# Antibody swaps at the surface of a bacterial ubiquitin-like domain

The surface covered on the target, a bacterial ubiquitin-like domain-containing protein, comprised strands, their adjoining loops and the end of a helix. The binder was an antibody Fv. All structures and binding outcomes here came from computation, not experiment.

Target: MDNPNKPHRSLKVIVIYPPAANPFQDEIVSREETVGALKKRVLVAFGLTEGPQPDGSTTTYTLHHGKDELTDPSQSLGAIAGDKPVLQLKLAQQVTQGDGR

Starting Fv: VH: QVQLVQSGAEVKKPGSSVKVSCRASGGSFRRYAISWVRQAPGQGLEWMGGIITRDGGTHYAQKFQGRVTITADASTSTAYMELSSLRSEDTAVYYCARISYYVVGGQPTIVSAFGYWGQGTLVTVSS VL: AIRMTQSPSSVSASVGDRVTITCRASQSILNILAWYQQKPGKAPKLLIYSASRLQSGVPSRFSGSGSGTDFTLTISSLQPEDFATYYCQQQFDYPYTFGPGTKVDIK

This is the structural model for those sequences.
């Protein structure tokens, strides 16, 4: 729910991707930013792409808050963070084999 | 280049208030996270609080909650820190500081560290 | 709030010495740790960010390492201009806390 007198406080967002040496960090994230929009920015920051790979597999990525996968790309980050000023997420790689292996 | 220029030194009496300014140039003020850090004579650095200039959201260290107010004015690219009910223990140099960032793939990537500092403002509280 | 400690509180060393300063956080801060140098009468200067990344314009004799709770700043060959106080700081979570500082004196 938006605050009508001050639309939103910004979030500090930290996204851990275990293969990467450094987490993604952004202190100036709108609480209205969606999971889908964040994921797109995070993938660019890590140099990652989704889709078919040369070996026939398909790579996608999922964002997680604790144990929970964030499955709704339109969900706002503010809804996930609640009243907290810092939101920590994990990015996980998902690989689907295309070669019947 | 990003520059942070602070207002001049002040001498204050106990019980009064002080408002220190920090003018930013060389960059987009609307994308700043500006913090205030103080240092009493012979002491270490102490983070007081900060503001996100895009939406005016603030965070304060608990020690200063209720006495410090941090604001920003986008029209002048200036952040302010006001400390009320001054005591002699508030004698310190007050710094403003801004986070660093760099661009990756057309996107700003925040470095959670203060790459830019004002010159400091000495506030002396004495009777 | 995340408590930051530093060791030693001070050190006296000769030009050319290797100086090592440690910083410890009361909980994991990933690698979100910065090191600053401060000379008397001057604002702090960022040396190291993300625990190990050297800030532009900082001499390569400075290096940082660590993650989680334990971090180290190393000056490989101390120079006369390195007389200063060194602070670590976390920006993992509010409030953004500094260590108490380590004063490096040149003998």
């Amino acid at each position: 729910m938006d605050n009508p007198n001050k639309p939103h406080r910004s979030l500090k967002v930290i996204v851990i991707y275990p293969p990467a040496a450094n987490p993604f960090q952004d202190e100036i994230v709108s609480r209205e930013e969606t999971v889908g929009a964040l994921k797109k920015r995070v993938l660019v920051a890590f140099g990652l792409t989704e889709g078919p790979q040369p070996d026939g597999s398909t790579t996608t990525y999922t964002l997680h808050h604790g144990k929970d996968e964030l499955t709704d790309p339109s969900q706002s980050l503010g809804a996930i963070a609640g009243d907290k000023p810092v939101l920590q997420l994990k990015l996980a790689q998902q690989v689907t084999q295309g070669d019947g292996r | 280049q990003v520059q942070l220029v602070q207002s001049g030194a002040e001498v204050k009496k106990p019980g009064s208030s002080v408002k220190v300014s920090c003018r930013a140039s060389g960059g987009s003020f609307r994308r700043y996270a500006i913090s205030w850090v103080r240092q009493a004579p012979g002491q270490g650095l102490e983070w007081m609080g900060g503001i996100i200039t895009r939406d005016g959201g603030t965070h304060y260290a608990q020690k200063f909650q209720g006495r410090v107010t941090i604001t920003a004015d986008a029209s002048t690219s200036t952040a302010y820190m006001e400390l009320s009910s001054l005591r002699s223990e508030d004698t310190a140099v007050y710094y403003c500081a801004r986070i660093s960032y760099y661009v990756v793939g057309g996107q700003p990537t925040i470095v959670s560290a203060f790459g830019y500092w004002g010159q400091g403002t000495l506030v002396t509280v004495s009777s | 709030a995340i408590r930051m400690t530093q060791s030693p509180s001070s050190v006296s060393a000769s030009v050319g010495d290797r100086v090592t300063i440690t910083c410890r956080a009361s909980q994991s801060i990933l690698n979100i740790l910065a090191w600053y140098q401060q000379k008397p009468g001057k604002a702090p200067k960022l040396l190291i960010y993300s625990a190990s990344r050297l800030q532009s314009g900082v001499p390569s004799r400075f290096s940082g390492s660590g993650s989680g709770t334990d971090f180290t700043l190393t000056i490989s060959s101390l120079q006369p201009e390195d007389f200063a106080t060194y602070y670590c700081q976390q920006q993992f979570d509010y409030p953004y806390t500094f260590g108490p500082g380590t004063k490096v004196d040149i003998k």

Numbering is sequential along each chain. Binder residues are marked heavy-chain or light-chain, and unmarked residues belong to the target. Each design was built from and compared with the current lead, initially the starting Fv.

## Heavy-chain Y32S + D55K, light-chain D93E

Predicted affinity decreased sharply. In CDR-H2, heavy-chain Asp55 had hydrogen-bonded to Ser10 and packed against His8 and Arg9, whereas lysine only grazed this loop. A positive charge probably suited Arg9's neighborhood poorly, although the other swaps, at weakly contacting positions, may have contributed.

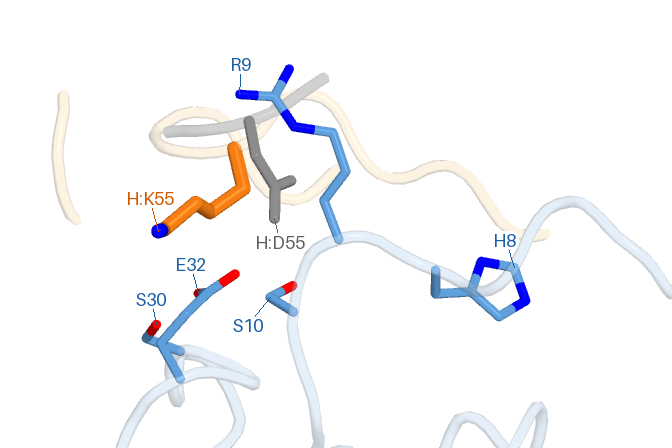
Heavy-chain D55K near His8, Arg9 and Ser10, with the old side chain gray, the new orange and target residues blue. Only one of the repeated predictions is pictured each time, with dashes for its possible hydrogen bonds; a bond that most other predictions lack is treated as absent in the text.

## Heavy-chain P108G + I110K + V111A

These CDR-H3 swaps were expected to enhance affinity, and the design became the current lead. Heavy-chain Ile110 had packed against Asp26; its replacement hydrogen-bonded through its backbone to Gln25. Heavy-chain Gly108 and Ala111 made only light contact, and heavy-chain Ser112 lost its bonds to Lys12 and Gln25. Removing proline may have let the loop resettle.

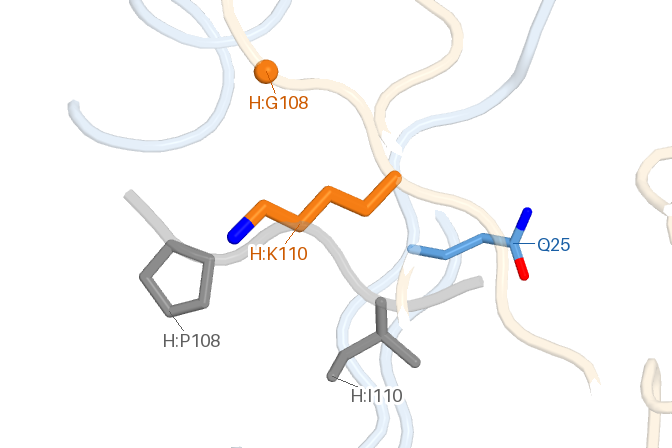
Heavy-chain I110K and P108G near Gln25, with the old binder laid onto the new pose.

## Heavy-chain I52L, light-chain Y96V

This pair came out behind in the prediction. In CDR-L3, light-chain Tyr96 had hydrogen-bonded to Lys12 and Glu27, and the short, nonpolar valine held neither. Heavy-chain Leu52 kept isoleucine's packing against Ile28 but not Glu27. New contacts elsewhere evidently did not compensate.

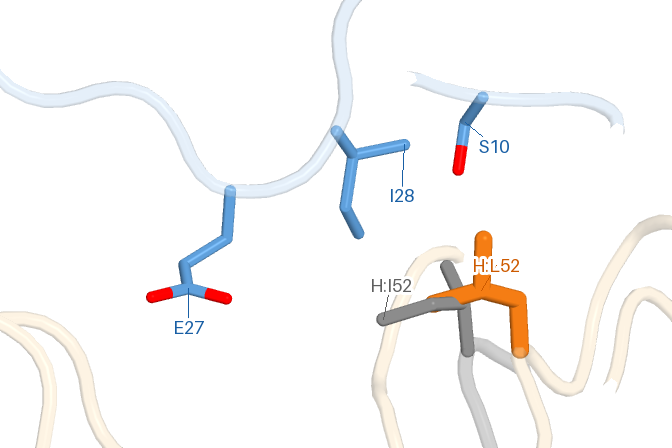
Heavy-chain I52L beside Ser10, Glu27 and Ile28.

## Heavy-chain D55L + T109S

The swaps were computed to be unfavorable. Heavy-chain Leu55 packed against Ser10 but could not reproduce aspartate's hydrogen bonds, a plausible cost. Heavy-chain Ser109 lost threonine's faint contacts, and the pose shifted, giving CDR-H3 new contacts from Gln25 to Glu27.

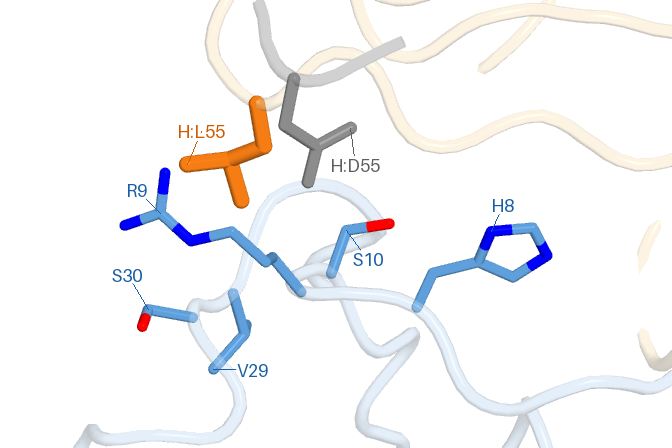
Heavy-chain D55L beside His8, Arg9 and Ser10.

## Heavy-chain Y101F, light-chain I32R + D93G

The combination was predicted to be very harmful, and no reliable binding arrangement emerged. In CDR-L1, light-chain Ile32 had rested on Ile14, Pro23 and Gln25, a largely nonpolar patch probably ill suited to arginine. The other replaced residues had made only marginal contact.

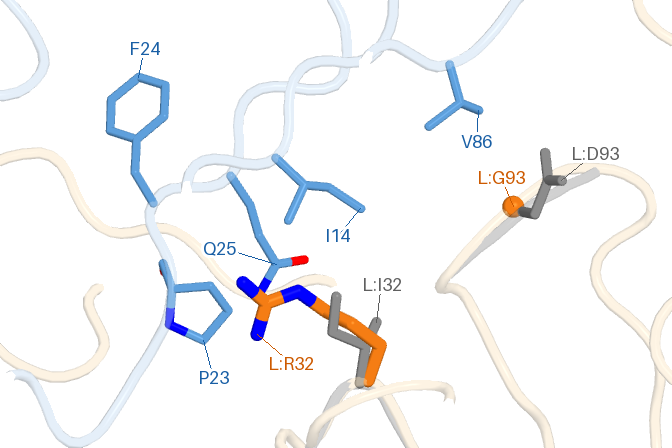
Light-chain I32R and D93G near Ile14, Pro23, Gln25 and Val86, with the variant laid onto the earlier pose.

## Heavy-chain D55Q, light-chain I32S + Y96K

This design fell far behind in the prediction and could not be placed on the target with confidence. It altered the Ser10 hydrogen-bond partner, the packing against Ile14 and the bridge between Lys12 and Glu27 together, so their costs were inseparable.

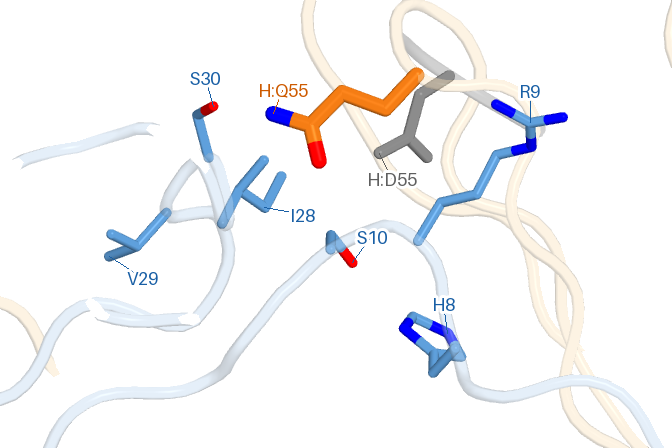
Heavy-chain D55Q near His8, Arg9 and Ser10.

## Light-chain D93W + Y96F

Predicted affinity decreased. Light-chain Trp93 packed against Lys84 and Val86, where aspartate had scarcely reached. Light-chain Phe96 retained the ring but only brushed Lys12 and Glu27, suggesting that tyrosine's hydroxyl mattered more than the added packing.

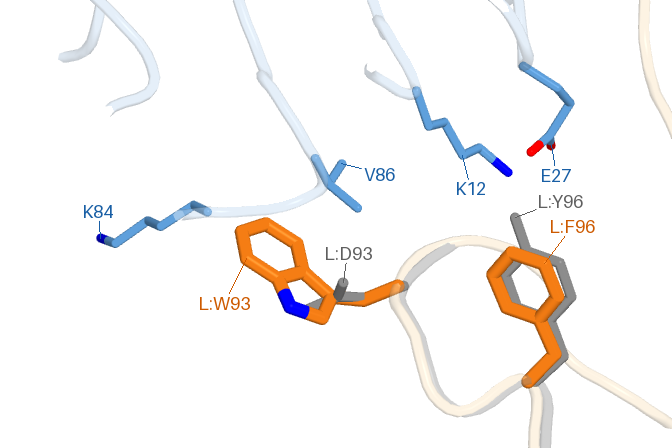
Light-chain Y96F and D93W beside Lys12, Glu27, Lys84 and Val86.

## Heavy-chain I52V + K110I

These swaps were expected to reduce affinity. The smaller heavy-chain Val52 kept Ile28 but lost Glu27, and heavy-chain Ile110 lacked lysine's backbone bond to Gln25. A new salt bridge between heavy-chain Arg31 and Asp26 apparently did not offset these losses.

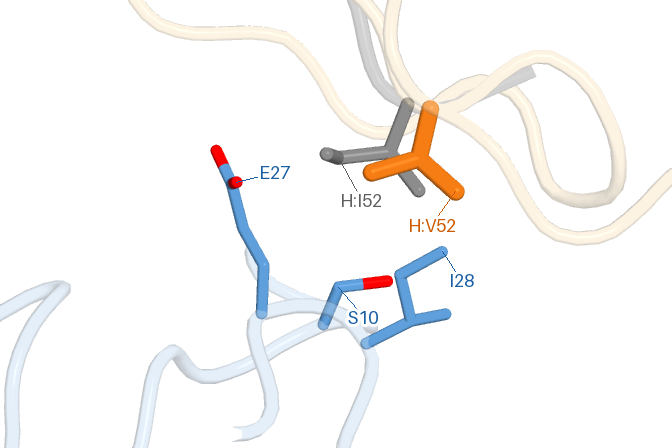
Heavy-chain I52V beside Ser10, Glu27 and Ile28.

## Heavy-chain A111Q, light-chain I32V + Y94F

The set was computed to be strongly unfavorable. Light-chain Val32 no longer reached Ile14, perhaps leaving a nonpolar gap. Light-chain Phe94 kept tyrosine's packing against Pro85 and Val86 without its Glu27 hydrogen bond. Heavy-chain Gln111 gained a bond to Gln25.

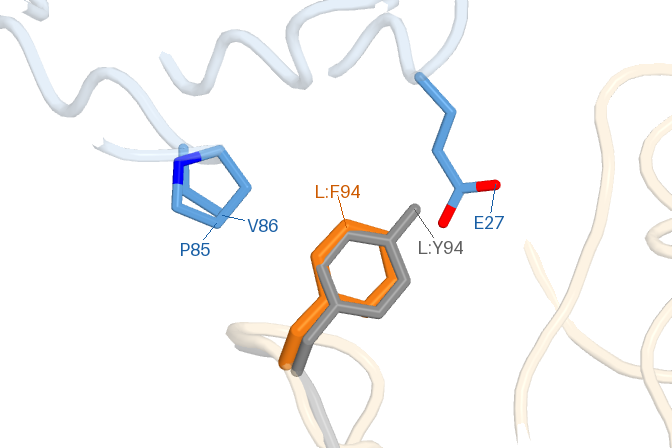
Light-chain Y94F beside Glu27, Pro85 and Val86.

## Heavy-chain S100A + Q107N + K110I

Predicted affinity was essentially unchanged, and the current lead stayed. Heavy-chain position 100 made no stable contact either way, and heavy-chain Asn107 kept Ala45 and Gly47 but lost Phe46. Heavy-chain Ile110 again lacked the Gln25 bond, suggesting that it was dispensable and that heavy-chain I52V may have caused the earlier decline.

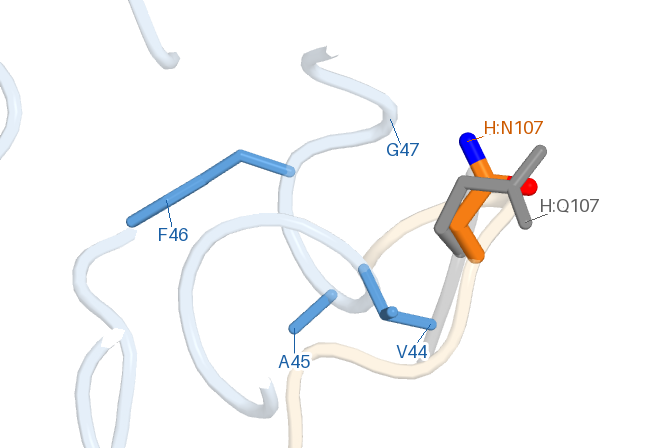
Heavy-chain Q107N beside Val44, Ala45, Phe46 and Gly47.

## Heavy-chain T109I, light-chain I32V

The pair was predicted to be harmful. Heavy-chain Ile109 turned threonine's glancing contacts into packing against Phe24, Ala45 and Phe46. Light-chain Val32, however, lost Ile14 and Pro23, again suggesting that valine was too small for this patch.

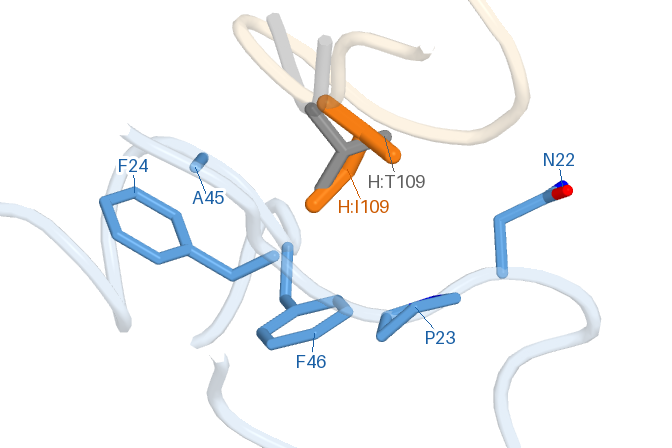
Heavy-chain T109I near Phe24, Ala45 and Phe46.

## Heavy-chain I99F + S112R, light-chain Y96I

This design came out behind in the prediction. None of the new side chains held the target steadily, and the pose moved. Light-chain Ile96 could not replace tyrosine's bonds to Lys12 and Glu27, while the bulkier CDR-H3 residues may have disturbed their loop.

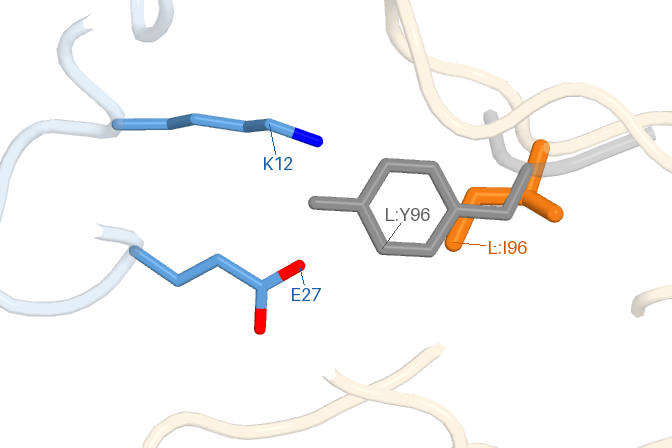
Light-chain Y96I near Lys12 and Glu27.

## Heavy-chain G57T + Q107N

Predicted affinity increased, making this the current lead. Where glycine had only grazed Arg9, heavy-chain Thr57 packed against it and hydrogen-bonded to the Ser10 backbone. Heavy-chain Asn107 retained only Gly47, and heavy-chain Arg54 lost its bond to the Ile28 backbone. Threonine was the likelier contributor, although it was never tested alone.

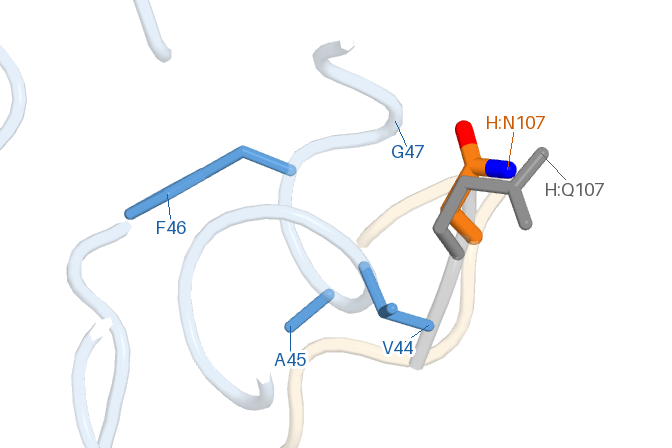
Heavy-chain Q107N near Ala45, Phe46 and Gly47.

## Heavy-chain V104S, light-chain Y96R

These swaps were computed to be unfavorable. Light-chain Arg96 formed a salt bridge with Glu27 but placed a like charge near Lys12, whereas neutral tyrosine had bonded to both. Heavy-chain Ser104 exchanged valine's packing and backbone bond at Asn22 for backbone pairing with Gln25.

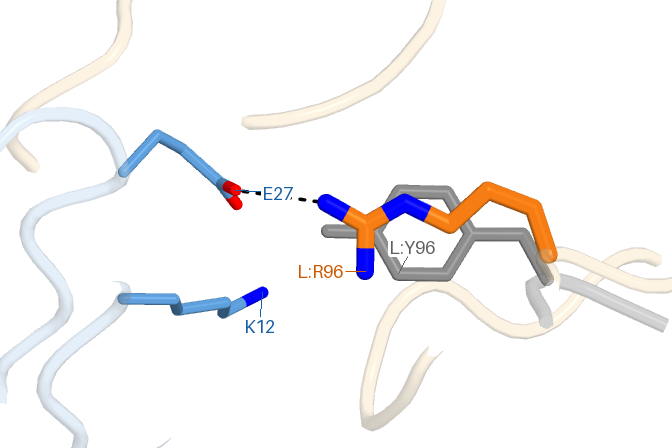
Light-chain Y96R beside Lys12 and Glu27.

## Heavy-chain A33P + V103P, light-chain Y94A

The combination was predicted to be helpful and became the current lead. In CDR-H1, heavy-chain Pro33 packed against Glu27 and Ile28, where alanine had only brushed Glu27; heavy-chain position 103 remained without stable contact. Light-chain Ala94 gave up tyrosine's packing and Glu27 bond, and light-chain Tyr96 lost its Lys12 bond. Heavy-chain Ile99, Tyr101 and Ser112 engaged Glu27, possibly using the vacated space. Light-chain Tyr94 was thus dispensable in this setting.

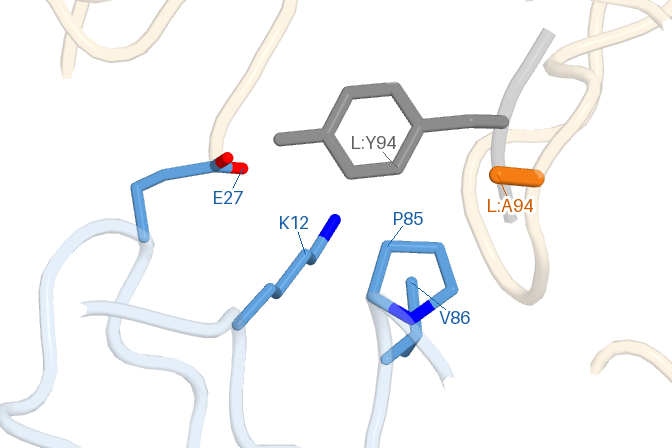
Light-chain Y94A near Lys12, Glu27, Pro85 and Val86.

## Heavy-chain G56F + T58V + I99L

These swaps were predicted to be harmless but brought no gain, and were not kept. Heavy-chain positions 56 and 58 had no lasting target contact before or after, and heavy-chain Leu99 packed against Glu27 as the similarly sized isoleucine had.

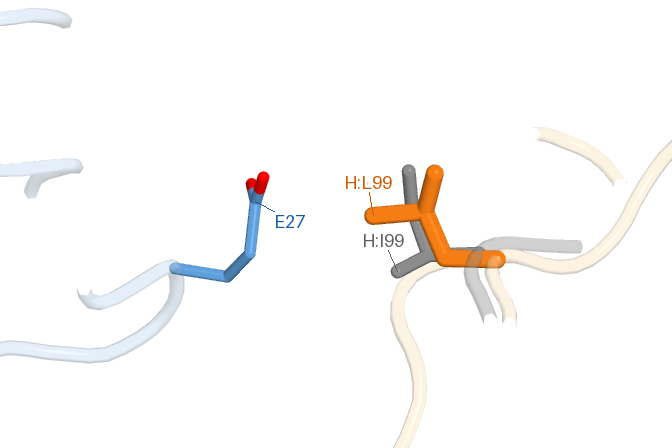
Heavy-chain I99L beside Glu27.

## The final design and the target's preferences

The best design carried heavy-chain A33P + G57T + V103P + Q107N + P108G + I110K + V111A and light-chain Y94A. It came out far ahead of the start in the prediction, with a confidently modelled interface.

Final Fv: VH: QVQLVQSGAEVKKPGSSVKVSCRASGGSFRRYPISWVRQAPGQGLEWMGGIITRDGTTHYAQKFQGRVTITADASTSTAYMELSSLRSEDTAVYYCARISYYPVGGNGTKASAFGYWGQGTLVTVSS VL: AIRMTQSPSSVSASVGDRVTITCRASQSILNILAWYQQKPGKAPKLLIYSASRLQSGVPSRFSGSGSGTDFTLTISSLQPEDFATYYCQQQFDAPYTFGPGTKVDIK

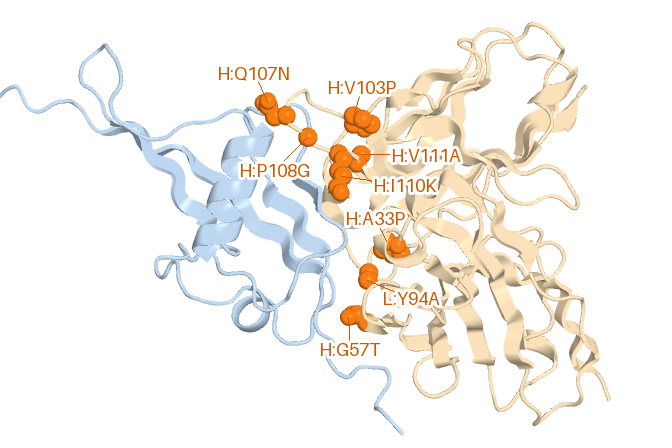
The final complex, with the target pale blue, the binder pale orange and side chains differing from the start as orange spheres.

The predictions favored short hydrogen-bonding side chains at Ser10, namely heavy-chain Asp55 and Thr57, and a full-sized hydrophobe, light-chain Ile32, against Ile14 and Pro23. Around Glu27 and Ile28 they favored close packing by heavy-chain Pro33, Ile52, Tyr101 and isoleucine or leucine at 99, with heavy-chain Ser112 supplying a hydroxyl. Light-chain Tyr96 was preferred throughout, although its final contact was with Val86, so its earlier hydrogen bonds may not be the whole explanation.

Because swaps came in groups, individual preferences remain inferences. The predictions disfavored designs that replaced heavy-chain Asp55 or Ile52, made light-chain Ile32 smaller or charged, or put a nonpolar or positive residue at light-chain position 96, near Lys12. Added peripheral packing did not rescue such designs.